Interviewer: The target is a radical SAM core domain-containing protein: MKLGGIIDISTKDLPNKASMVLLTVGCNFNCAFCHNKYLLQENVGREYSIQELVDKIKSNLLVSGVSIIGGEPTLQEDLHEFCKEVKKTGKYLSIDTNGSNPEMIKLIAPYINRVALDLKGPLKLDILKKITGVNVDLGKIFETIEFVNSYKAIDFEIRTTYVENLLSSENIEEIVKYLTSLSFKGNFVLQQYQFREGVGEKFKDIFSKPEHEILLNLLNPYKNSELPFKIFLRDEVVGYCSIDNL

The starting minibinder is: MRLLFRQPRLRLEQDDDGDAYLTISDGDKDYSFRARADVYDDYYEFTVRFRFRGRDYNAIIPVPRER

Folding the sequences together gives this model.
């Protein structure tokens, strides 16, 4: 696997669990607000053997979780073999994905504990092209969501980063309606866009960070609702919190 | 000391001077390492680099702050 970094202890990647984080190089999207945009550059990162990574994971006695993030982990050709070996360690394995590769997700599903799917916006080509910079294959994303939602052994999180001036309250409503129509049984997370590590300085002035109160107002219609899934806010004020506790 | 974060073998605490420490518990002893804090409007980001039992670690722990 080609990695641009390894974080031995992180508390920002898994809910309520410290994890080791593997940052994969390369992505098939080119999102304007990608937090890890440096991972898309040529000559970034280094190739690790599966044995090297497994040894690093086993030697880390301070965490019980492993999170594979970065660019798009499903582009790594040896991801399947990696997941098989990590399962043998007994550690909790989480994968972040944009959902564009249902075939790899199906292949690794028996060996992973969690999928965190970045749903960039409502499943509309115009909006997704603006956000991702590419022509997204909606059918592949639908297939990934439906598969993982039906796979009972996986903790399923779907998250949308709210960027003021790119998404609207109507777009959030469209996402919630879509997830309701699927009987989605996981967690939906609205994430605050933050200009932080891995984001280029030139994007500071293009996209505005939504304030906590704006995010509360967006989510207020869904508090204490009878939806088949739970809704969380992830922002700088609350960290990670169910909207029913806000 | 104020508790900022806890897992079974890890805790992050902040003293009255605002300095933060990551403590590792091995069941018999505690080992503490001073964290670097980056301060933002609504949260801290604590980073710690340390060596423990012959392994190097880098840790990143964001903590919301109350206003």
């Amino acid at each position: 696997m080609k990695l641009g970094g390894i974080i031995d202890i992180s508390t920002k990647d898994l809910p309520n669990k410290a994890s080791m984080v593997l940052l994969t190089v390369g992505c098939n999207f080119n999102c304007a607000f990608c937090h890890n945009k440096y991972l898309l550059q040529e000559n970034v990162g280094r190739e690790y053997s599966i044995q090297e990574l497994v040894d690093k994971i086993k030697s880390n006695l301070l965490v019980s979780g492993v999170s594979i993030i970065g660019g798009e982990p499903t582009l790594q050709e040896d991801l399947h073999e990696f997941c098989k070996e990590v399962k043998k360690t007994g550690k909790y394995l989480s994968i972040d994905t944009n959902g564009s590769n249902p075939e790899m997700i199906k292949l690794i599903a028996p060996y992973i504990n969690r999928v965190a799917l970045d749903l960039k916006g409502p499943l509309k080509l115009d909006i997704l092209k603006k956000i991702t910079g590419v022509n997204v294959d909606l059918g592949k994303i639908f297939e990934t969501i439906e598969f993982v939602n039906s796979y009972k052994a996986i903790d399923f999180e779907i998250r949308t980063t709210y960027v003021e001036n790119l998404l609207s309250s109507e777009n959030i409503e469209e996402i919630v309606k879509y997830l309701t129509s699927l009987s989605f049984k996981g967690n939906f997370v609205l994430q605050q866009y933050q200009f932080r590590e891995g984001v280029g300085e030139k994007f500071k002035d293009i996209f505005s960070k939504p304030e906590h109160e704006i995010l509360l107002n967006l989510l207020n219609p869904y508090k204490n609702s009878e939806l088949p899934f739970k809704i969380f806010l992830r922002d700088e004020v609350v960290g990670y919190c169910s909207i029913d506790n806000l | 000391m104020r508790l900022l974060f806890r897992q079974p073998r890890l805790r992050l605490e902040q003293d009255d001077d605002g300095d933060a420490y990551l403590t590792i518990s091995d069941g018999d002893k505690d080992y503490s390492f001073r964290a670097r804090a980056d301060v933002y409007d609504d949260y801290y980001e604590f980073t710690v680099r340390f060596r423990f039992r012959g392994r190097d670690y880098n840790a990143i722990i964001p903590v919301p702050r109350e206003r």

Designer: All structures and binding changes here are computed predictions, not measurements.

Interviewer: Binder Arg55 forms a salt bridge with target Asp8, hydrogen-bonds to Ser59 and the Lys56 backbone, and packs against Ser59 and Asn60. Does R55N improve binding, or is it a liability?

Designer: It's a large predicted liability. Asn55 only grazes target Ser59, probably being too short for that network, and has no charge to offer Asp8.

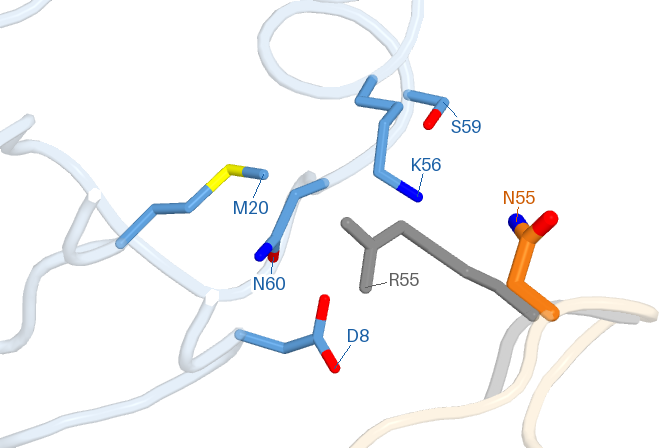
R55N near target Asp8, Lys56, Ser59 and Asn60, with the old side chain gray, the new orange and target residues blue. These views use one predicted model apiece and draw its polar contacts as dashes; the text follows the consensus of the predictions, so the two can differ.

Interviewer: Binder Thr23 has no steady target contact. What is the expected outcome of T23I?

Designer: Probably unchanged binding. Isoleucine makes none either, so the starting design stays.

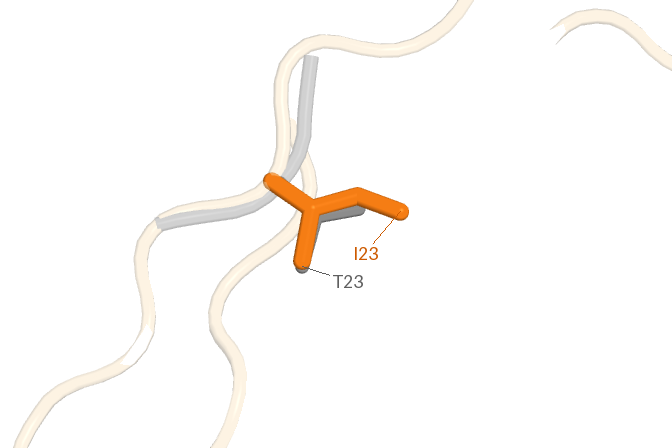
T23I, with no target residue close enough to draw.

Interviewer: Binder Leu10, Phe52 and Tyr57 all pack against target Leu62, and Arg55 pairs with Asp8. What's the outcome of L10K/F52V/R55F/Y57K?

Designer: A large predicted reduction, with no reliable placement on the target. Putting lysines against a hydrophobic patch while removing the salt bridge may explain it.

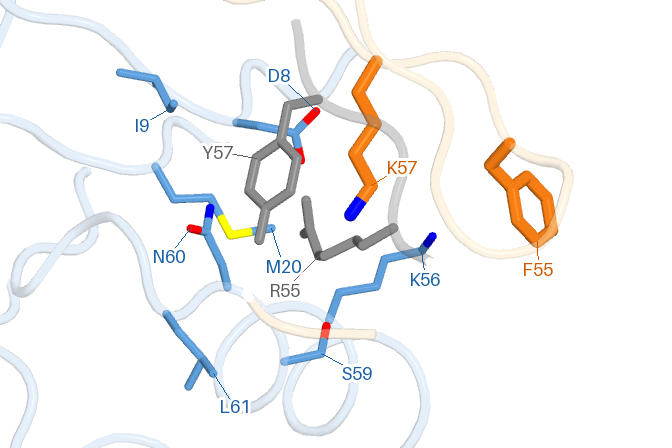
Y57K and R55F overlaid on the earlier pose, near target Asp8, Ile9, Ser59 and Asn60.

Interviewer: Binder Asp42 lies against the like-charged target Glu236, Glu45 brushes Lys12 and Arg196, and Tyr57 covers Asp8, Ile9, Asn60 and Leu62. Suppose D42G/E45Y/Y57I were introduced?

Designer: Binding would probably weaken sharply. Gly42 and Tyr45 hardly reach the target, and Ile57 keeps only Asp8 and Ile9. Binder Asp41 gains a salt bridge with target Lys209, but the lost packing may outweigh it.

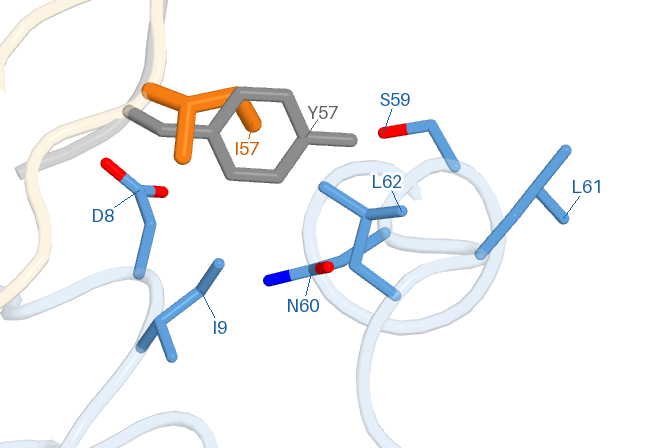
Y57I near target Asp8, Ile9, Asn60 and Leu62.

Interviewer: Binder Arg9, in a loop, hydrogen-bonds to the target's Leu61 backbone. Does R9L weaken or strengthen the association?

Designer: Neither, in the prediction. Leucine packs against target Leu62, perhaps offsetting the lost bond. Arg9 stays.

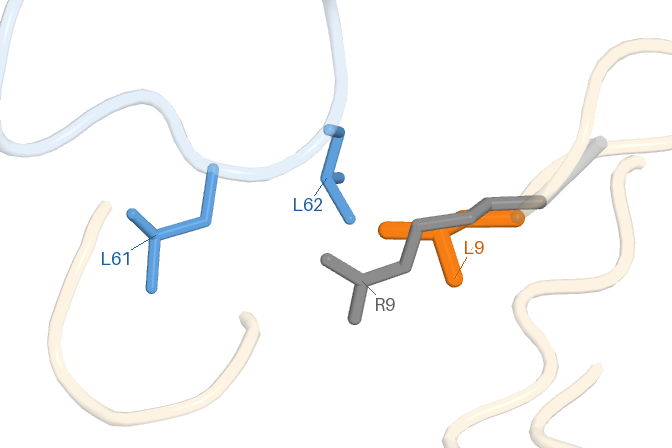
R9L near target Leu61 and Leu62.

Interviewer: Binder Gln7 bonds to the target's Asn16 backbone, Phe52 touches Leu62, Arg55 pairs with Asp8, and Asn58 bonds to Ile6, Asp8 and Ile9. Is Q7F/F52M/R55K/N58V an improvement or a liability?

Designer: A large predicted liability, with no dependable binding pose. Valine lacks asparagine's side-chain hydrogen bonds and lysine offers fewer than arginine, but no substitution can be singled out.

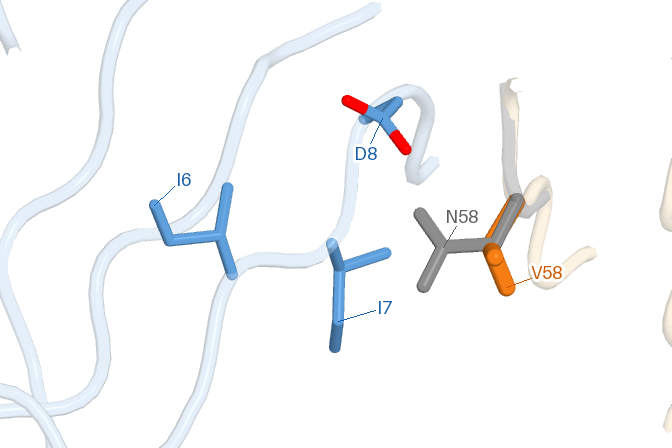
N58V near target Ile6, Ile7 and Asp8.

Interviewer: Besides bonding to target Asn16, binder Gln7 rests against Lys17. What is expected of Q7T alone?

Designer: Probably improved binding, making this the best design so far. Thr7 merely grazes target Ala18, so contacts don't explain the gain. Threonine may suit the binder's strand better.

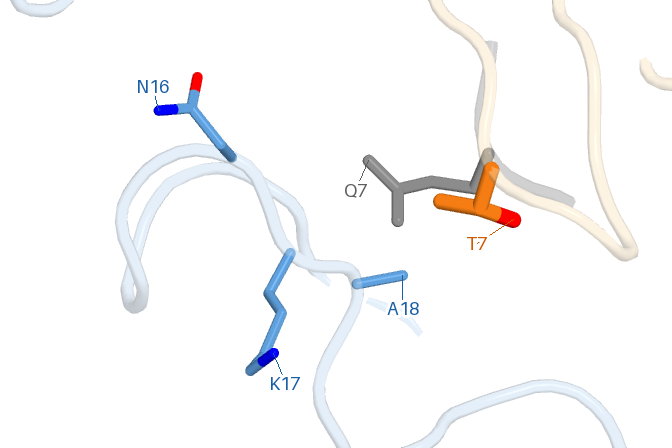
Q7T near target Asn16, Lys17 and Ala18.

Interviewer: In that design, binder Ala37 has no steady contact, Tyr43 packs against target Glu236, and Pro64 skims Glu236 through Gly239. What's the outcome of A37T/Y43S/P64D?

Designer: A predicted reduction. Thr37 and Ser43 make no lasting contact, and binder Ile60 loses its backbone bond to target Thr11. Asp64 sits near target Asp235 and Glu236, which may repel it.

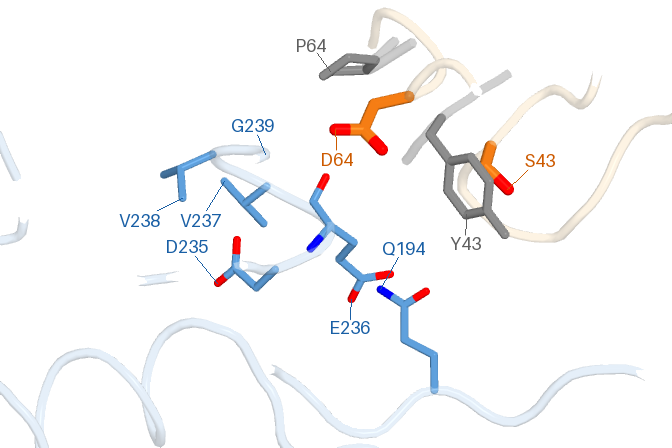
P64D and Y43S near target Gln194, Asp235, Glu236 and Val237.

Interviewer: Binder Thr7 just brushes target Ala18. What would happen with T7K?

Designer: Binding would probably weaken. Lysine only skims target Asn16, Lys17 and Ala18. Like glutamine, it is long and flexible, and may suit this strand less than threonine, which stays.

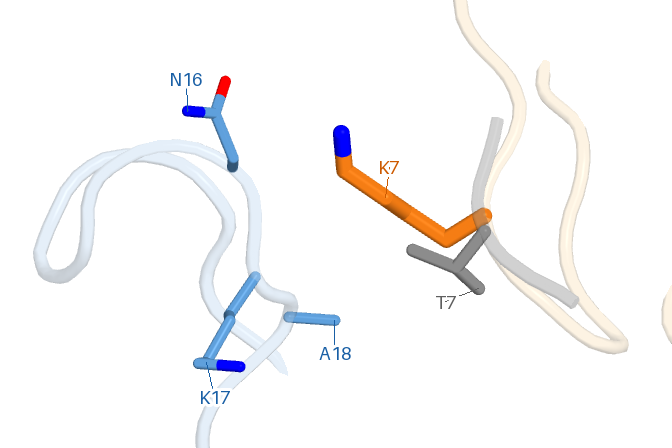
T7K near target Asn16, Lys17 and Ala18.

Interviewer: Binder Phe5 packs against target Thr11, Pro62 against Lys12, and Tyr31 has no steady partner. Does F5W/Y31H/P62T weaken or strengthen the association?

Designer: It's predicted to strengthen it, becoming the best design so far. The larger Trp5 spans target Thr11 and Ala18, while His31 stays uninvolved. Thr62, with the backbone NH that proline lacks, bonds to Thr11. Binder Tyr57 also gains bonds to the target's Ser59 and Leu61 backbones. Any of these could contribute.

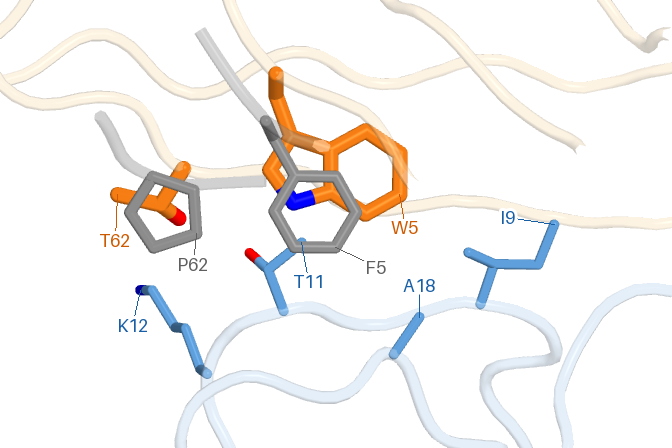
F5W and P62T near target Thr11, Lys12 and Ala18.

Interviewer: Binder Arg9 contacts target Leu61, Asp42 meets Glu236, Ala59 packs against Ile9, and Thr62 touches Thr11 and Lys12. Does R9Y/D42Y/A59Y/T62N help or hurt?

Designer: It's predicted to hurt greatly, leaving the docking uncertain. Tyrosine might crowd the space alanine filled, though the cause isn't isolated.

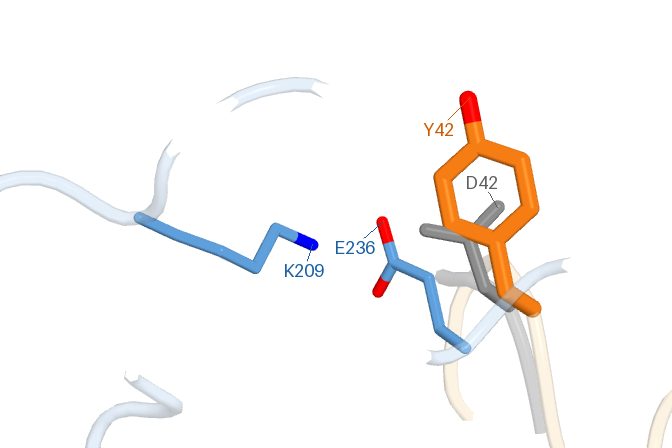
D42Y overlaid on the earlier pose, near target Lys209 and Glu236.

Interviewer: Binder Arg55 still engages target Asp8, Lys56, Ser59 and Asn60. What is the expected outcome of R55V?

Designer: Probably much diminished binding. Valine makes no steady contact, and binder Tyr57 loses both bonds to the target backbone. As with asparagine, reach and charge seem to be missing.

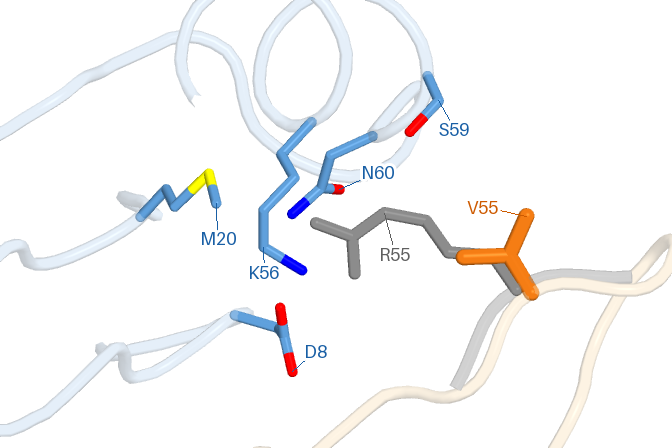
R55V near target Asp8, Lys56, Ser59 and Asn60.

Interviewer: Binder Ile24 packs against target Leu62, Tyr40 and Tyr43 graze Glu197 and Gln194 respectively, and Asp41 has no steady contact. What's the outcome of I24V/Y40M/D41G/Y43S?

Designer: A predicted improvement, and the best design so far. Val24 keeps target Leu62, though binder Leu10 loses it, and the other three brush Glu236. Removing a negative charge near that glutamate might help, but the contacts offer no clear explanation.

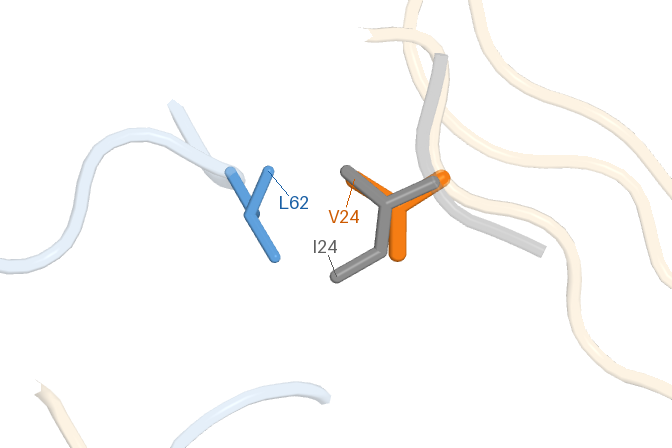
I24V beside target Leu62.

Interviewer: Now binder Gly41 skims target Lys209 and Glu236, Glu45 forms salt bridges with Lys12 and Arg196, and Tyr57 bonds to the Ser59 and Leu61 backbones. Suppose G41F/E45Q/Y57F were introduced?

Designer: Binding would probably weaken greatly. Phe41 packs against target Gln194, Lys209 and Glu236, but neutral Gln45 loses both salt bridges. Phe57 keeps its packing yet has no hydroxyl for hydrogen bonding. The polar losses likely dominate.

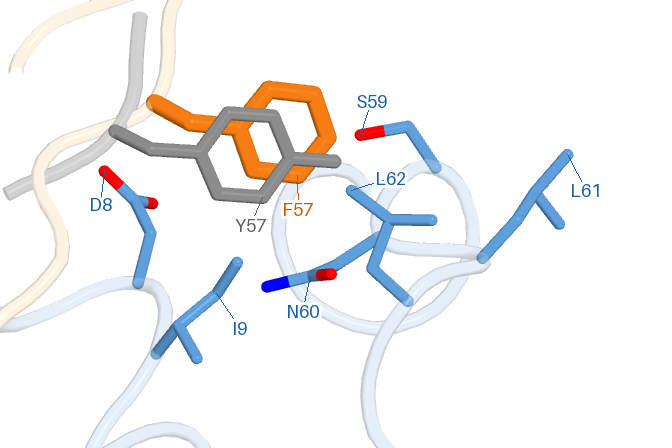
Y57F near target Ile9, Ser59, Leu61 and Leu62.

Interviewer: Binder Ser43 grazes target Glu236, Glu45 pairs with Lys12 and Arg196, and Arg55 with Asp8. Does S43P/E45R/R55Y weaken or strengthen the association?

Designer: It's predicted to weaken it. Pro43 and Arg45 make no steady contact, the arginine perhaps repelled by glutamate's former partners. Tyr55 hydrogen-bonds to target Asp8 and packs against Ser59 and Asn60, but cannot form a salt bridge.

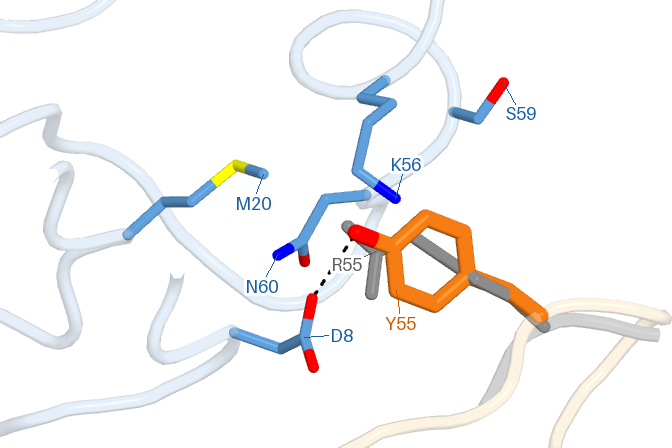
R55Y near target Asp8, Ser59 and Asn60.

Interviewer: Which design is best overall?

Designer: The one carrying F5W/Q7T/I24V/Y31H/Y40M/D41G/Y43S/P62T, predicted to bind far better than the start: MRLLWRTPRLRLEQDDDGDAYLTVSDGDKDHSFRARADVMGDSYEFTVRFRFRGRDYNAIITVPRER

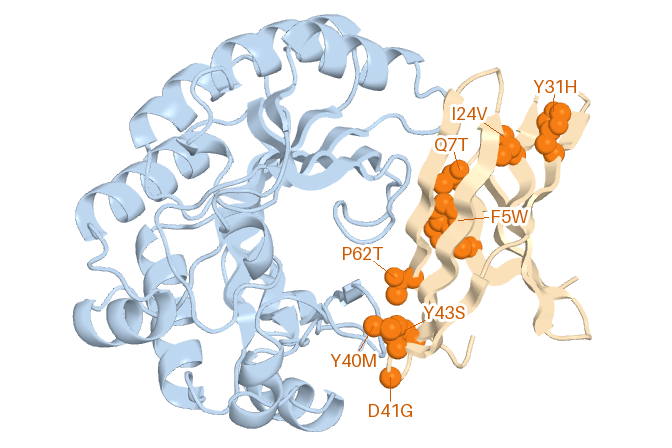
The final complex, target pale blue and binder pale orange, with side chains that differ from the start as orange spheres.

Interviewer: What does this target want from a binder?

Designer: The predictions favor a strand, binder Asn58 through Thr62, hydrogen-bonded along the target's Ile6 to Thr11. Beside it, they favor a long, positive Arg55 for target Asp8, and Tyr57 for both its ring and its hydroxyl.

Hydrophobic binder residues Leu10, Val24, Phe50 and Phe52 cover target Ile9 and Leu62. Trp5 spans target Thr11 and Ala18, acidic Glu45 meets Lys12 and Arg196, and compact threonine suits binder position 7.

The predictions argue most directly against short, uncharged side chains at binder position 55 and lysine at 7. From combined substitutions, and so less certainly, they disfavor replacing Tyr57 or Asn58, losing the acid at 45, adding bulk at 59, and placing charges against the hydrophobic patch.